Researcher: A histidine on a helix marks this site on our target, a bacterial DUF4440 domain-containing protein. The binder is a nanobody, numbered sequentially rather than by an antibody scheme.

Target: MKELENYILSVNTCDEALIREVWSAQDICSMIFPKGEIEGLQAIIDSFYHGAMAQYEKRKLQQDAVKIQEFGDITIVRFYWTLYAIMRDSGEHIINKGRETQVYRSFPTGKKLIHVHYSRLP

Starting nanobody: QVQLQESGGGLVQPGGSLRLSCAASGFTVSSYQMSWVRQAPGEGREWVSSIFPRPSSTYYADSVKGRFTIARDNVKNTLYLLMDSLKSDDTAVYYCARYDQEMLYYSWGQGTQVTVSS

Backbone model:
Amino acid sequence: MKELENYILSVNTCDEALIREVWSAQDICSMIFPKGEIEGLQAIIDSFYHGAMAQYEKRKLQQDAVKIQEFGDITIVRFYWTLYAIMRDSGEHIINKGRETQVYRSFPTGKKLIHVHYSRLP
Amino acid sequence: QVQLQESGGGLVQPGGSLRLSCAASGFTVSSYQMSWVRQAPGEGREWVSSIFPRPSSTYYADSVKGRFTIARDNVKNTLYLLMDSLKSDDTAVYYCARYDQEMLYYSWGQGTQVTVSS
């Protein structure tokens, strides 16, 4: 799914133009993570991309076992992920694994991401 | 209680310089990822720069690279933004922010107005 590949690239690069292409500008976007949630696209940009992801000097997010369900103008995507990263402060190599549900809305311009819910694997 | 108080904004001519300060209380600035974020009238917020617990770990938006410098004074527990070669596009309210790595949120100050105008 091209939209999921663009999301992954947005995480790997933290490129703000790509981020704004991936997420809906017309919806209230949201992200649920293990300890809480972020509501609003600007808050996701600030706190997820320029907060959590900015802690890493390098990032490589990989998808696995992708399942796609379409319901009219709504697409639900579920997958496993692995994040290979290097901590900016320490240079430590990390490997984090999790599961994720994404919700996309279809617009004339394509599918746009409106919701992410992710968790960590044990 | 975490508190952030920005100061040092004002009116300046194009090409001028300003130093913004952010006095922090309730936590140690050097222990956290700290950021400057700005918001121009009628626009969304734009991330400007971050500094990480290590002094050499800084990160800048492309729009300010080479003109702005993020710094901190651990004795005064204060974050700075040194702004040089200011342009009219830099006109905004500038916010100091502390990142909570566990809860994935920024705590914000009240902001300081920077106006670049002839």
């Amino acid at each position: 799914m091209k939209e999921l590949e663009n999301y992954i690239l947005s995480v790997n690069t933290c490129d703000e133009a790509l981020i704004r292409e991936v997420w809906s500008a017309q919806d209230i976007c949201s992200m649920i993570f293990p300890k809480g949630e972020i509501e609003g696209l600007q808050a996701i940009i600030d706190s997820f991309y320029h907060g959590a992801m900015a802690q890493y000097e390098k990032r490589k997010l990989q998808q696995d076992a992708v399942k796609i369900q379409e319901f009219g103008d709504i697409t639900i995507v579920r997958f496993y992920w692995t994040l290979y990263a290097i901590m900016r402060d320490s240079g430590e190599h990390i490997i984090n694994k999790g599961r994720e549900t994404q919700v996309y809305r279809s617009f004339p311009t394509g599918k746009k991401l409106i919701h992410v819910h992710y968790s960590r694997l044990p | 209680q975490v508190q952030l108080q920005e100061s040092g904004g004002g009116l300046v001519q194009p090409g001028g310089s300003l130093r913004l300060s952010c006095a922090a209380s309730g936590f140690t600035v050097s222990s956290y990822q700290m950021s400057w974020v700005r918001q121009a009238p009628g626009e969304g917020r734009e991330w400007v720069s971050s500094i990480f617990p290590r002094p050499s770990s800084t990160y800048y938006a492309d729009s300010v690279k080479g003109r702005f410098t993020i710094a901190r004074d651990n004795v005064k527990n204060t974050l700075y933004l040194l702004m040089d070669s200011l342009k009219s596009d830099d006109t905004a309210v500038y916010y100091c922010a502390r990142y909570d790595q566990e809860m994935l949120y920024y705590s914000w100050g009240q902001g300081t107005q920077v106006t670049v105008s002839s």

Modeller: That is the target's His50, and the nanobody's CDR3 loop lies against its helix. Every structure and binding change here is computed, with nothing measured at the bench. Each step modifies the template, meaning the best design so far.

Researcher: Take Gln33Phe with Tyr106Thr. In CDR1, Gln33 hydrogen-bonds to the target backbone at His50 and Gly51. In CDR3, Tyr106 bonds to that His50 backbone and rests against target Asp46, Ser47 and Gly51.

Modeller: Predicted binding is greatly reduced, and the template stays. No reliable complex emerges, so the contacts cannot say which swap is responsible.

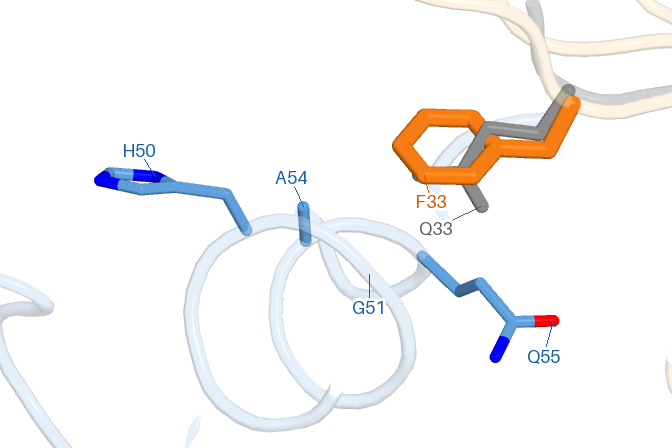
Gln33Phe overlaid on the template's pose near target His50, Gly51, Ala54 and Gln55, with the old side chain gray, the new orange and the target blue. In every panel, a dashed line is a polar contact in that particular model; some don't hold up in repeat predictions, and the text doesn't count them.

Researcher: What about Gln33Trp, replacing the same glutamine, with Leu104Lys? That CDR3 leucine touches the target's Phe33, Ile38 and Ala52.

Modeller: Predicted affinity falls sharply, with no dependable placement. A charge in that hydrophobic patch could be costly, but so could tryptophan's bulk.

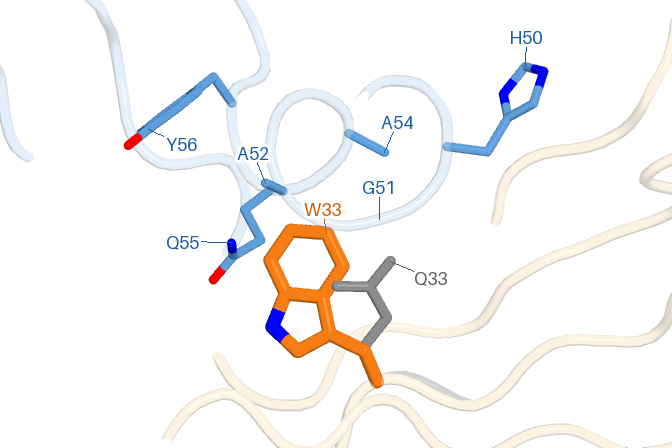
Gln33Trp overlaid on the template's pose near target His50, Gly51 and Gln55.

Researcher: And Pro55Gly with Leu104Trp? Pro55, in CDR2, has no consistent partner, while Leu104 sits on that patch.

Modeller: Predicted binding is greatly improved, and this becomes the template. Trp104 meets target Phe33, Phe48, Ala52 and Tyr118, and its backbone bonds to Ser47. Gly55 grazes target Asp89, while framework Trp108 leaves target Asp46. The larger ring plausibly fills the aromatic patch better, though neither swap is tested alone.

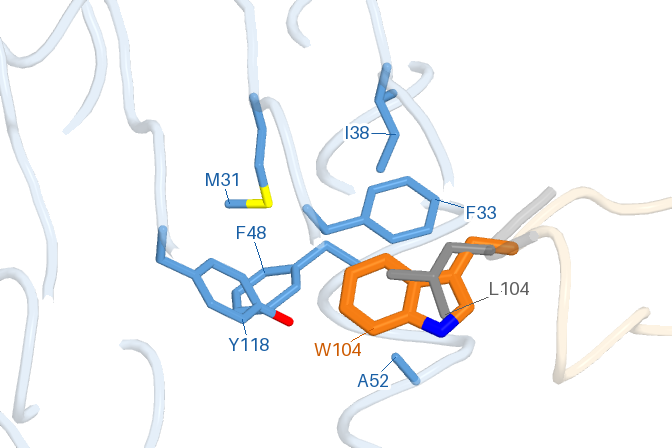
Leu104Trp among target Met31, Phe33, Ile38, Phe48, Ala52 and Tyr118.

Researcher: Next come Tyr99Asp and Tyr105Asn in CDR3. Tyr99 covers target Ser47, Gly51 and Ala52, bonding to the backbone of Ser47 and Ala52. Tyr105 only brushes Ser47.

Modeller: The pair is predicted to be severely damaging, leaving the binding position uncertain. Small polar side chains probably cover the helix poorly, but their separate effects are unresolved.

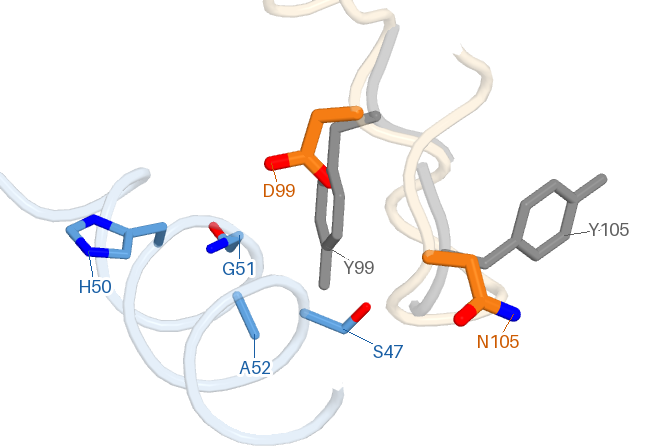
Tyr99Asp and Tyr105Asn overlaid on the template's pose near target Ser47, His50, Gly51 and Ala52.

Researcher: How does Tyr106Lys fare? The tyrosine now lies against target Asp46 and Gly51, still bonded to the His50 backbone.

Modeller: Predicted affinity falls steeply, and no convincing complex forms. Lysine might seem a natural partner for Asp46, but a flexible chain apparently cannot replace a flat ring here.

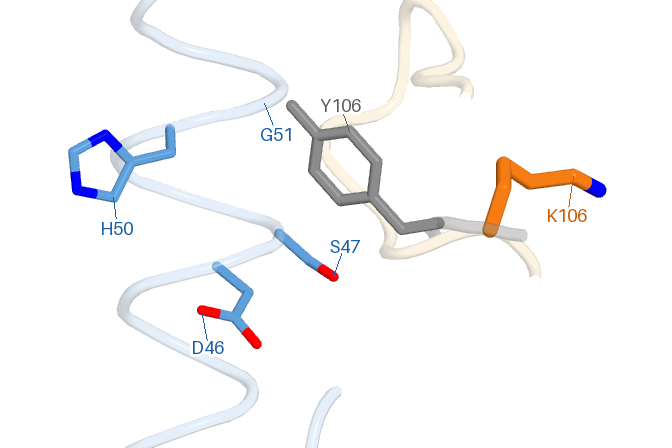
Tyr106Lys overlaid on the template's pose near target Asp46, Ser47, His50 and Gly51.

Researcher: What does Tyr99Leu do, in place of the ring on target Ser47, Gly51 and Ala52?

Modeller: It greatly reduces predicted binding, and the contacts become unreliable. Hydrophobicity alone seems insufficient, perhaps because branched leucine lacks a broad, flat face.

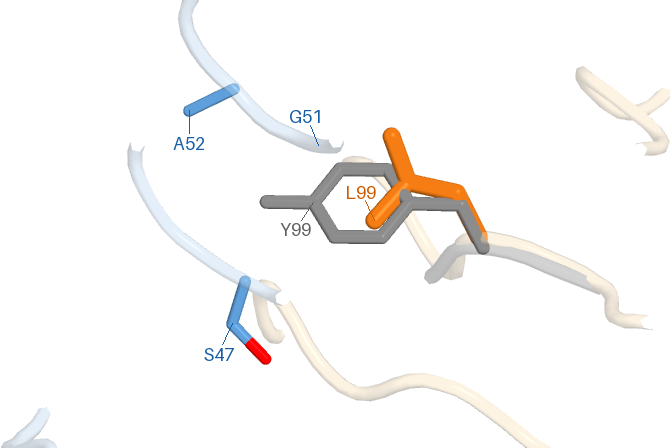
Tyr99Leu overlaid on the template's pose near target Ser47, Gly51 and Ala52.

Researcher: Consider Gln33Trp with Trp104Lys. Gln33 bonds to the target's His50 backbone, and Trp104 occupies the aromatic patch.

Modeller: Modelled affinity falls a long way, without a trustworthy pose. Lysine probably suits those rings poorly, although it again arrives with Gln33Trp and cannot take sole blame.

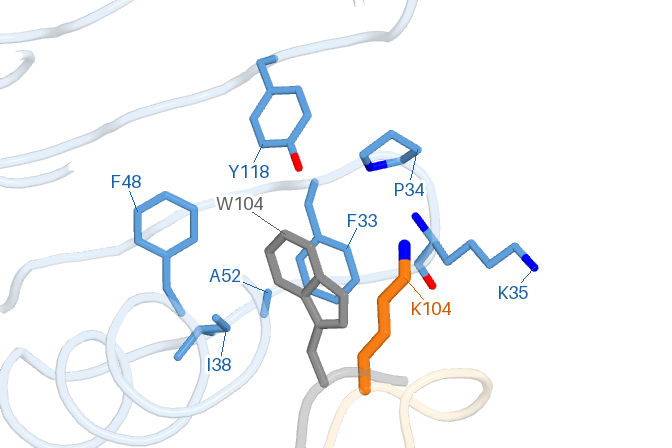
Trp104Lys overlaid on the template's pose near target Phe33, Phe48, Ala52 and Tyr118.

Researcher: And Gly55Ala with Glu102Met? Gly55 skims target Asp89, while Glu102 in CDR3 forms a salt bridge with target Lys35.

Modeller: Predicted binding is essentially unchanged, so neither is kept. Ala55 rests on Asp89, Met102 lies along Lys35, and binder Trp104 loses target Tyr118. The salt bridge looks replaceable, unless the swaps offset each other.

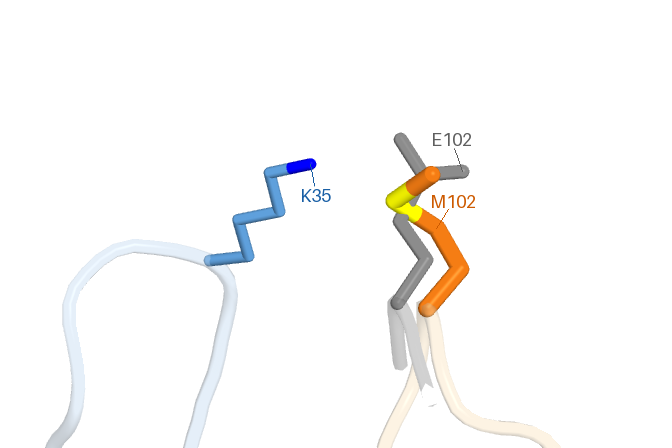
Glu102Met beside target Lys35.

Researcher: Ser57, in CDR2, sits against target Arg88. What happens with Ser57Met?

Modeller: Predicted affinity falls. Methionine reaches both Arg88 and Asp89 on the target, and binder Gln101 gains a hydrogen bond to target Gln55. These added contacts do not explain the decline.

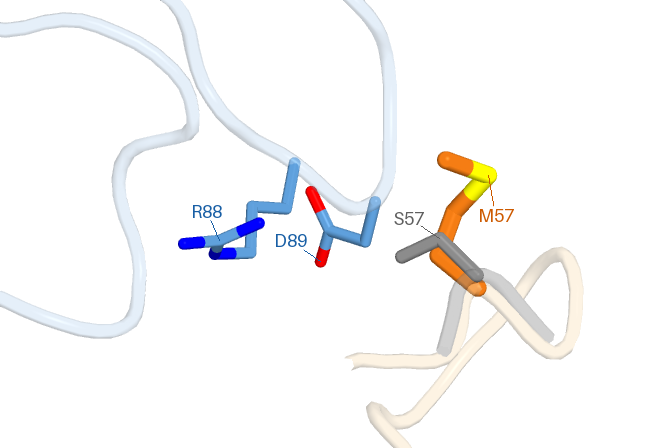
Ser57Met beside target Arg88 and Asp89.

Researcher: Suppose Tyr106Glu replaces the ring beside target Asp46, His50 and Gly51.

Modeller: That is predicted to be highly damaging, with no settled arrangement. Asp46 may repel glutamate, but since lysine also fares badly, losing the ring is the likelier common cause.

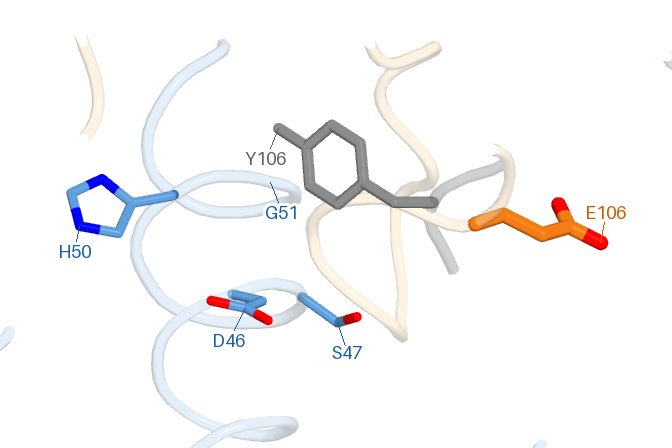
Tyr106Glu overlaid on the template's pose near target Asp46, Ser47, His50 and Gly51.

Researcher: What of Gly55His, where glycine just reaches target Asp89?

Modeller: It is predicted to be tolerated, with no clear gain, so the template stands. His55 hydrogen-bonds with Asp89 and also touches target Ser90, while binder Phe52 and Ser56 gain contacts with Asp89. Perhaps bonds to this loop merely replace bonds to water.

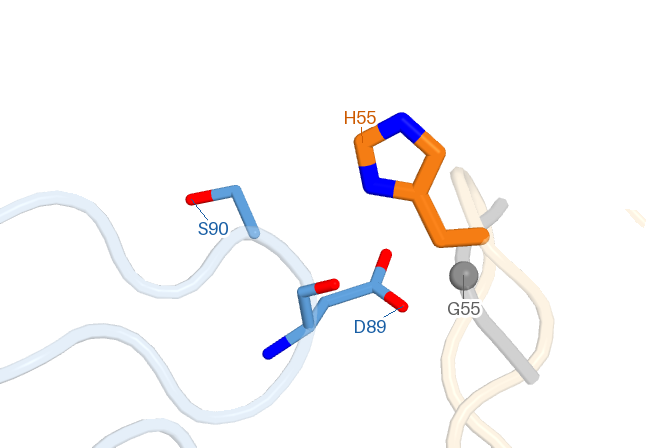
Gly55His beside target Asp89 and Ser90.

Researcher: And Gln33Ile, at the side chain bonded to the target's His50 backbone?

Modeller: Predicted binding is about unchanged, and the template keeps glutamine. Isoleucine makes only glancing contact with target Gln55, suggesting that the hydrogen bond is dispensable.

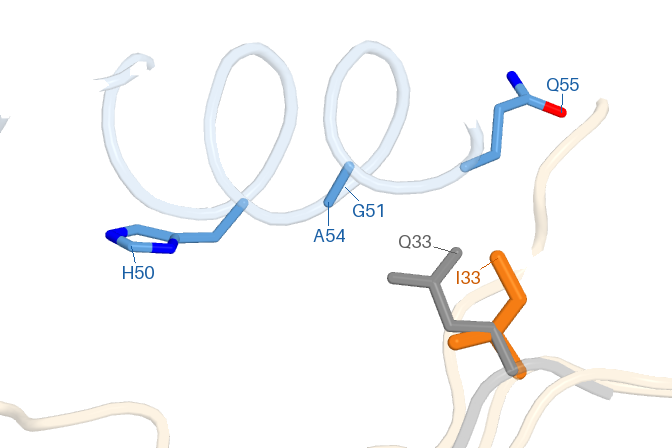
Gln33Ile near target His50, Gly51, Ala54 and Gln55.

Researcher: Ser57Phe changes the serine next to target Arg88. How does that compare?

Modeller: Predicted binding is reduced. Like methionine, phenylalanine touches target Arg88 and Asp89. The contacts show no obvious fault, but both results suggest that a small or polar residue suits this charged loop.

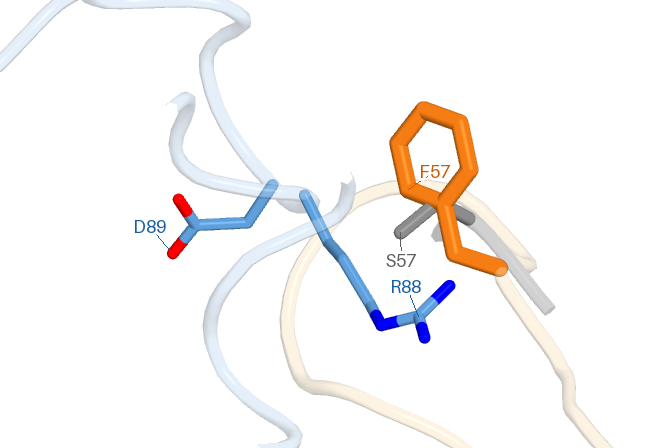
Ser57Phe beside target Arg88 and Asp89.

Researcher: Tyr99His puts a different ring where tyrosine meets target Ser47, Gly51 and Ala52.

Modeller: There is a large fall in predicted affinity, and the nanobody cannot be placed with confidence. Histidine is aromatic, but probably too small and polar for this surface.

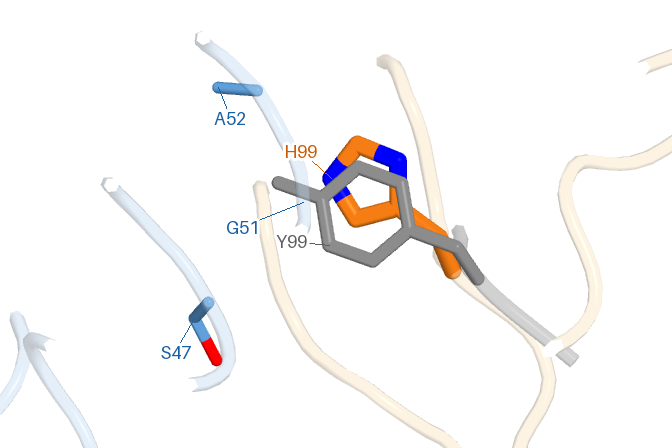
Tyr99His overlaid on the template's pose near target Ser47, Gly51 and Ala52.

Researcher: What about Gly55Tyr with Tyr99Leu, changing the light touch on target Asp89 and the ring on the helix?

Modeller: This step is predicted to be very damaging and yields no reliable contacts. Tyr99Leu does similar harm alone, so it could account for the result.

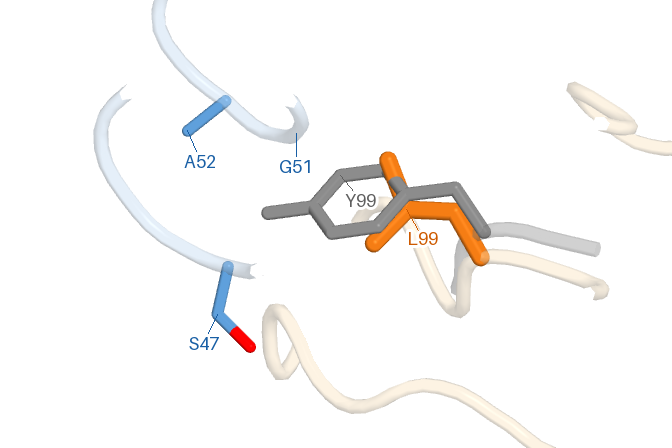
Tyr99Leu near target Ser47, Gly51 and Ala52.

Researcher: And Tyr99Phe? Tyrosine both covers the helix and bonds to the target backbone at Ser47 and Ala52.

Modeller: Predicted affinity rises, making this the template. Phe99 still covers Ser47, Gly51 and Ala52, without those bonds. Binder Tyr106 gains bonds to the target backbone at Asp46 and Gly51, while Trp104 loses target Tyr118. The six-membered ring appears to be what matters, since glycine and alanine leave room for a flat face to approach.

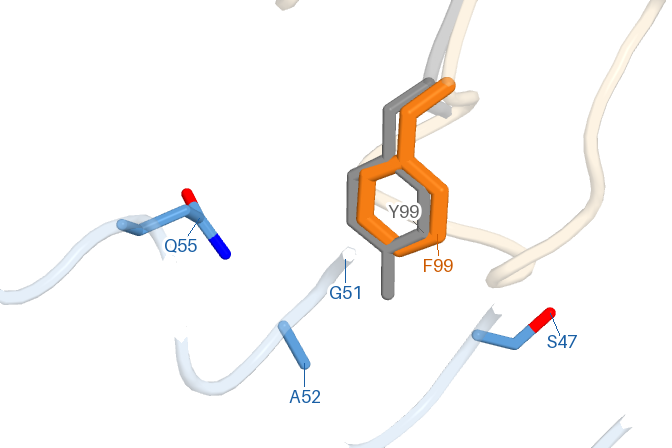
Tyr99Phe near target Ser47, Gly51, Ala52 and Gln55.

Researcher: From there, what does Phe99Asn do at that contact with target Ser47, Gly51 and Ala52?

Modeller: Predicted binding is drastically reduced, with no credible pose, so phenylalanine stays. Asparagine presumably offers too little nonpolar surface.

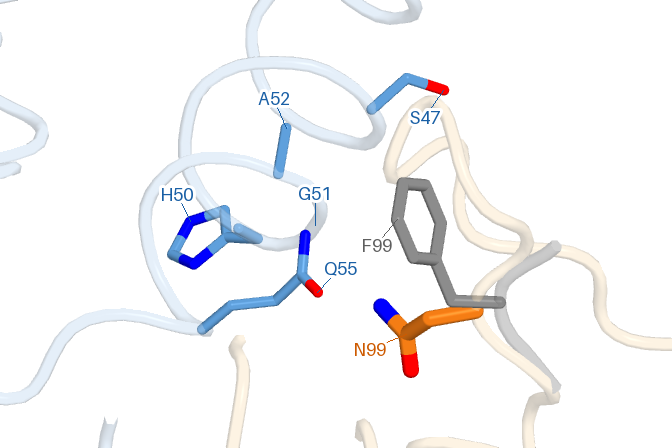
Phe99Asn overlaid on the template's pose near target Ser47, Gly51 and Ala52.

Researcher: How about Tyr106Phe? This tyrosine now bonds to the target backbone at Asp46, His50 and Gly51, and leans on Asp46 and Ser47.

Modeller: The swap is predicted to be advantageous and joins the template. Phe106 lies against Asp46, Ser47, His50 and Gly51. Without the hydroxyl, the ring may settle more snugly and avoid burying a polar group.

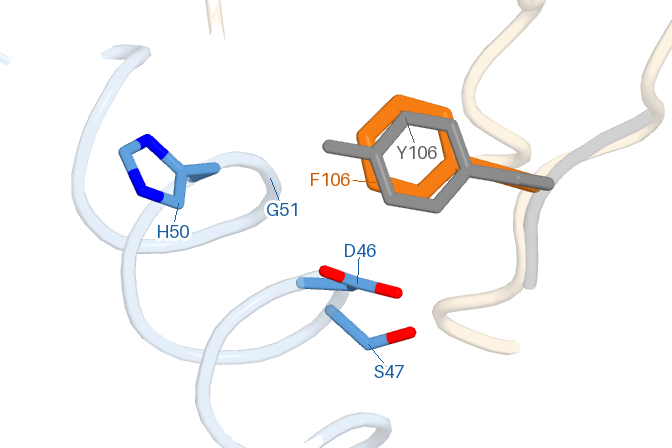
Tyr106Phe near target Asp46, Ser47, His50 and Gly51.

Researcher: Which design is best overall?

Modeller: The one carrying Pro55Gly, Tyr99Phe, Leu104Trp and Tyr106Phe. Its predicted binding is greatly improved over the start, and its interface is modelled with confidence.

Final nanobody: QVQLQESGGGLVQPGGSLRLSCAASGFTVSSYQMSWVRQAPGEGREWVSSIFPRGSSTYYADSVKGRFTIARDNVKNTLYLLMDSLKSDDTAVYYCARFDQEMWYFSWGQGTQVTVSS

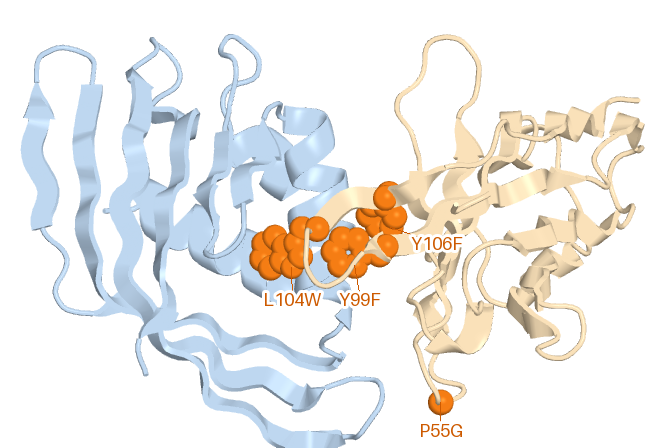
The final complex, with the target pale blue, the binder pale orange and side chains differing from the start as orange spheres.

Researcher: So what does this target want from a binder?

Modeller: The predictions favor an aromatic CDR3. Phenylalanines at binder positions 99 and 106 cover the helix around target His50 and Gly51, each doing better than tyrosine despite giving up hydrogen bonds. Tryptophan at 104 sits against target Phe33, Phe48 and Ala52, though it shares its credit with Pro55Gly.

Around them, binder Arg45, Arg54 and Glu102 form salt bridges with target Asp46, Asp89 and Lys35, respectively. Binder Trp47 rests on target His50, and Phe52 on target Ala54, Gln55 and Arg88. Of these supporting residues, only Glu102 is varied, and it appears replaceable. Binder position 55 accepts glycine, alanine or histidine, and 33 accepts glutamine or isoleucine.

The predictions argue against smaller or more polar residues at 99, either charge at 106, and bulk at 57. Lysine at 104 and large rings at 33 are also suspect, though they appear only in paired swaps.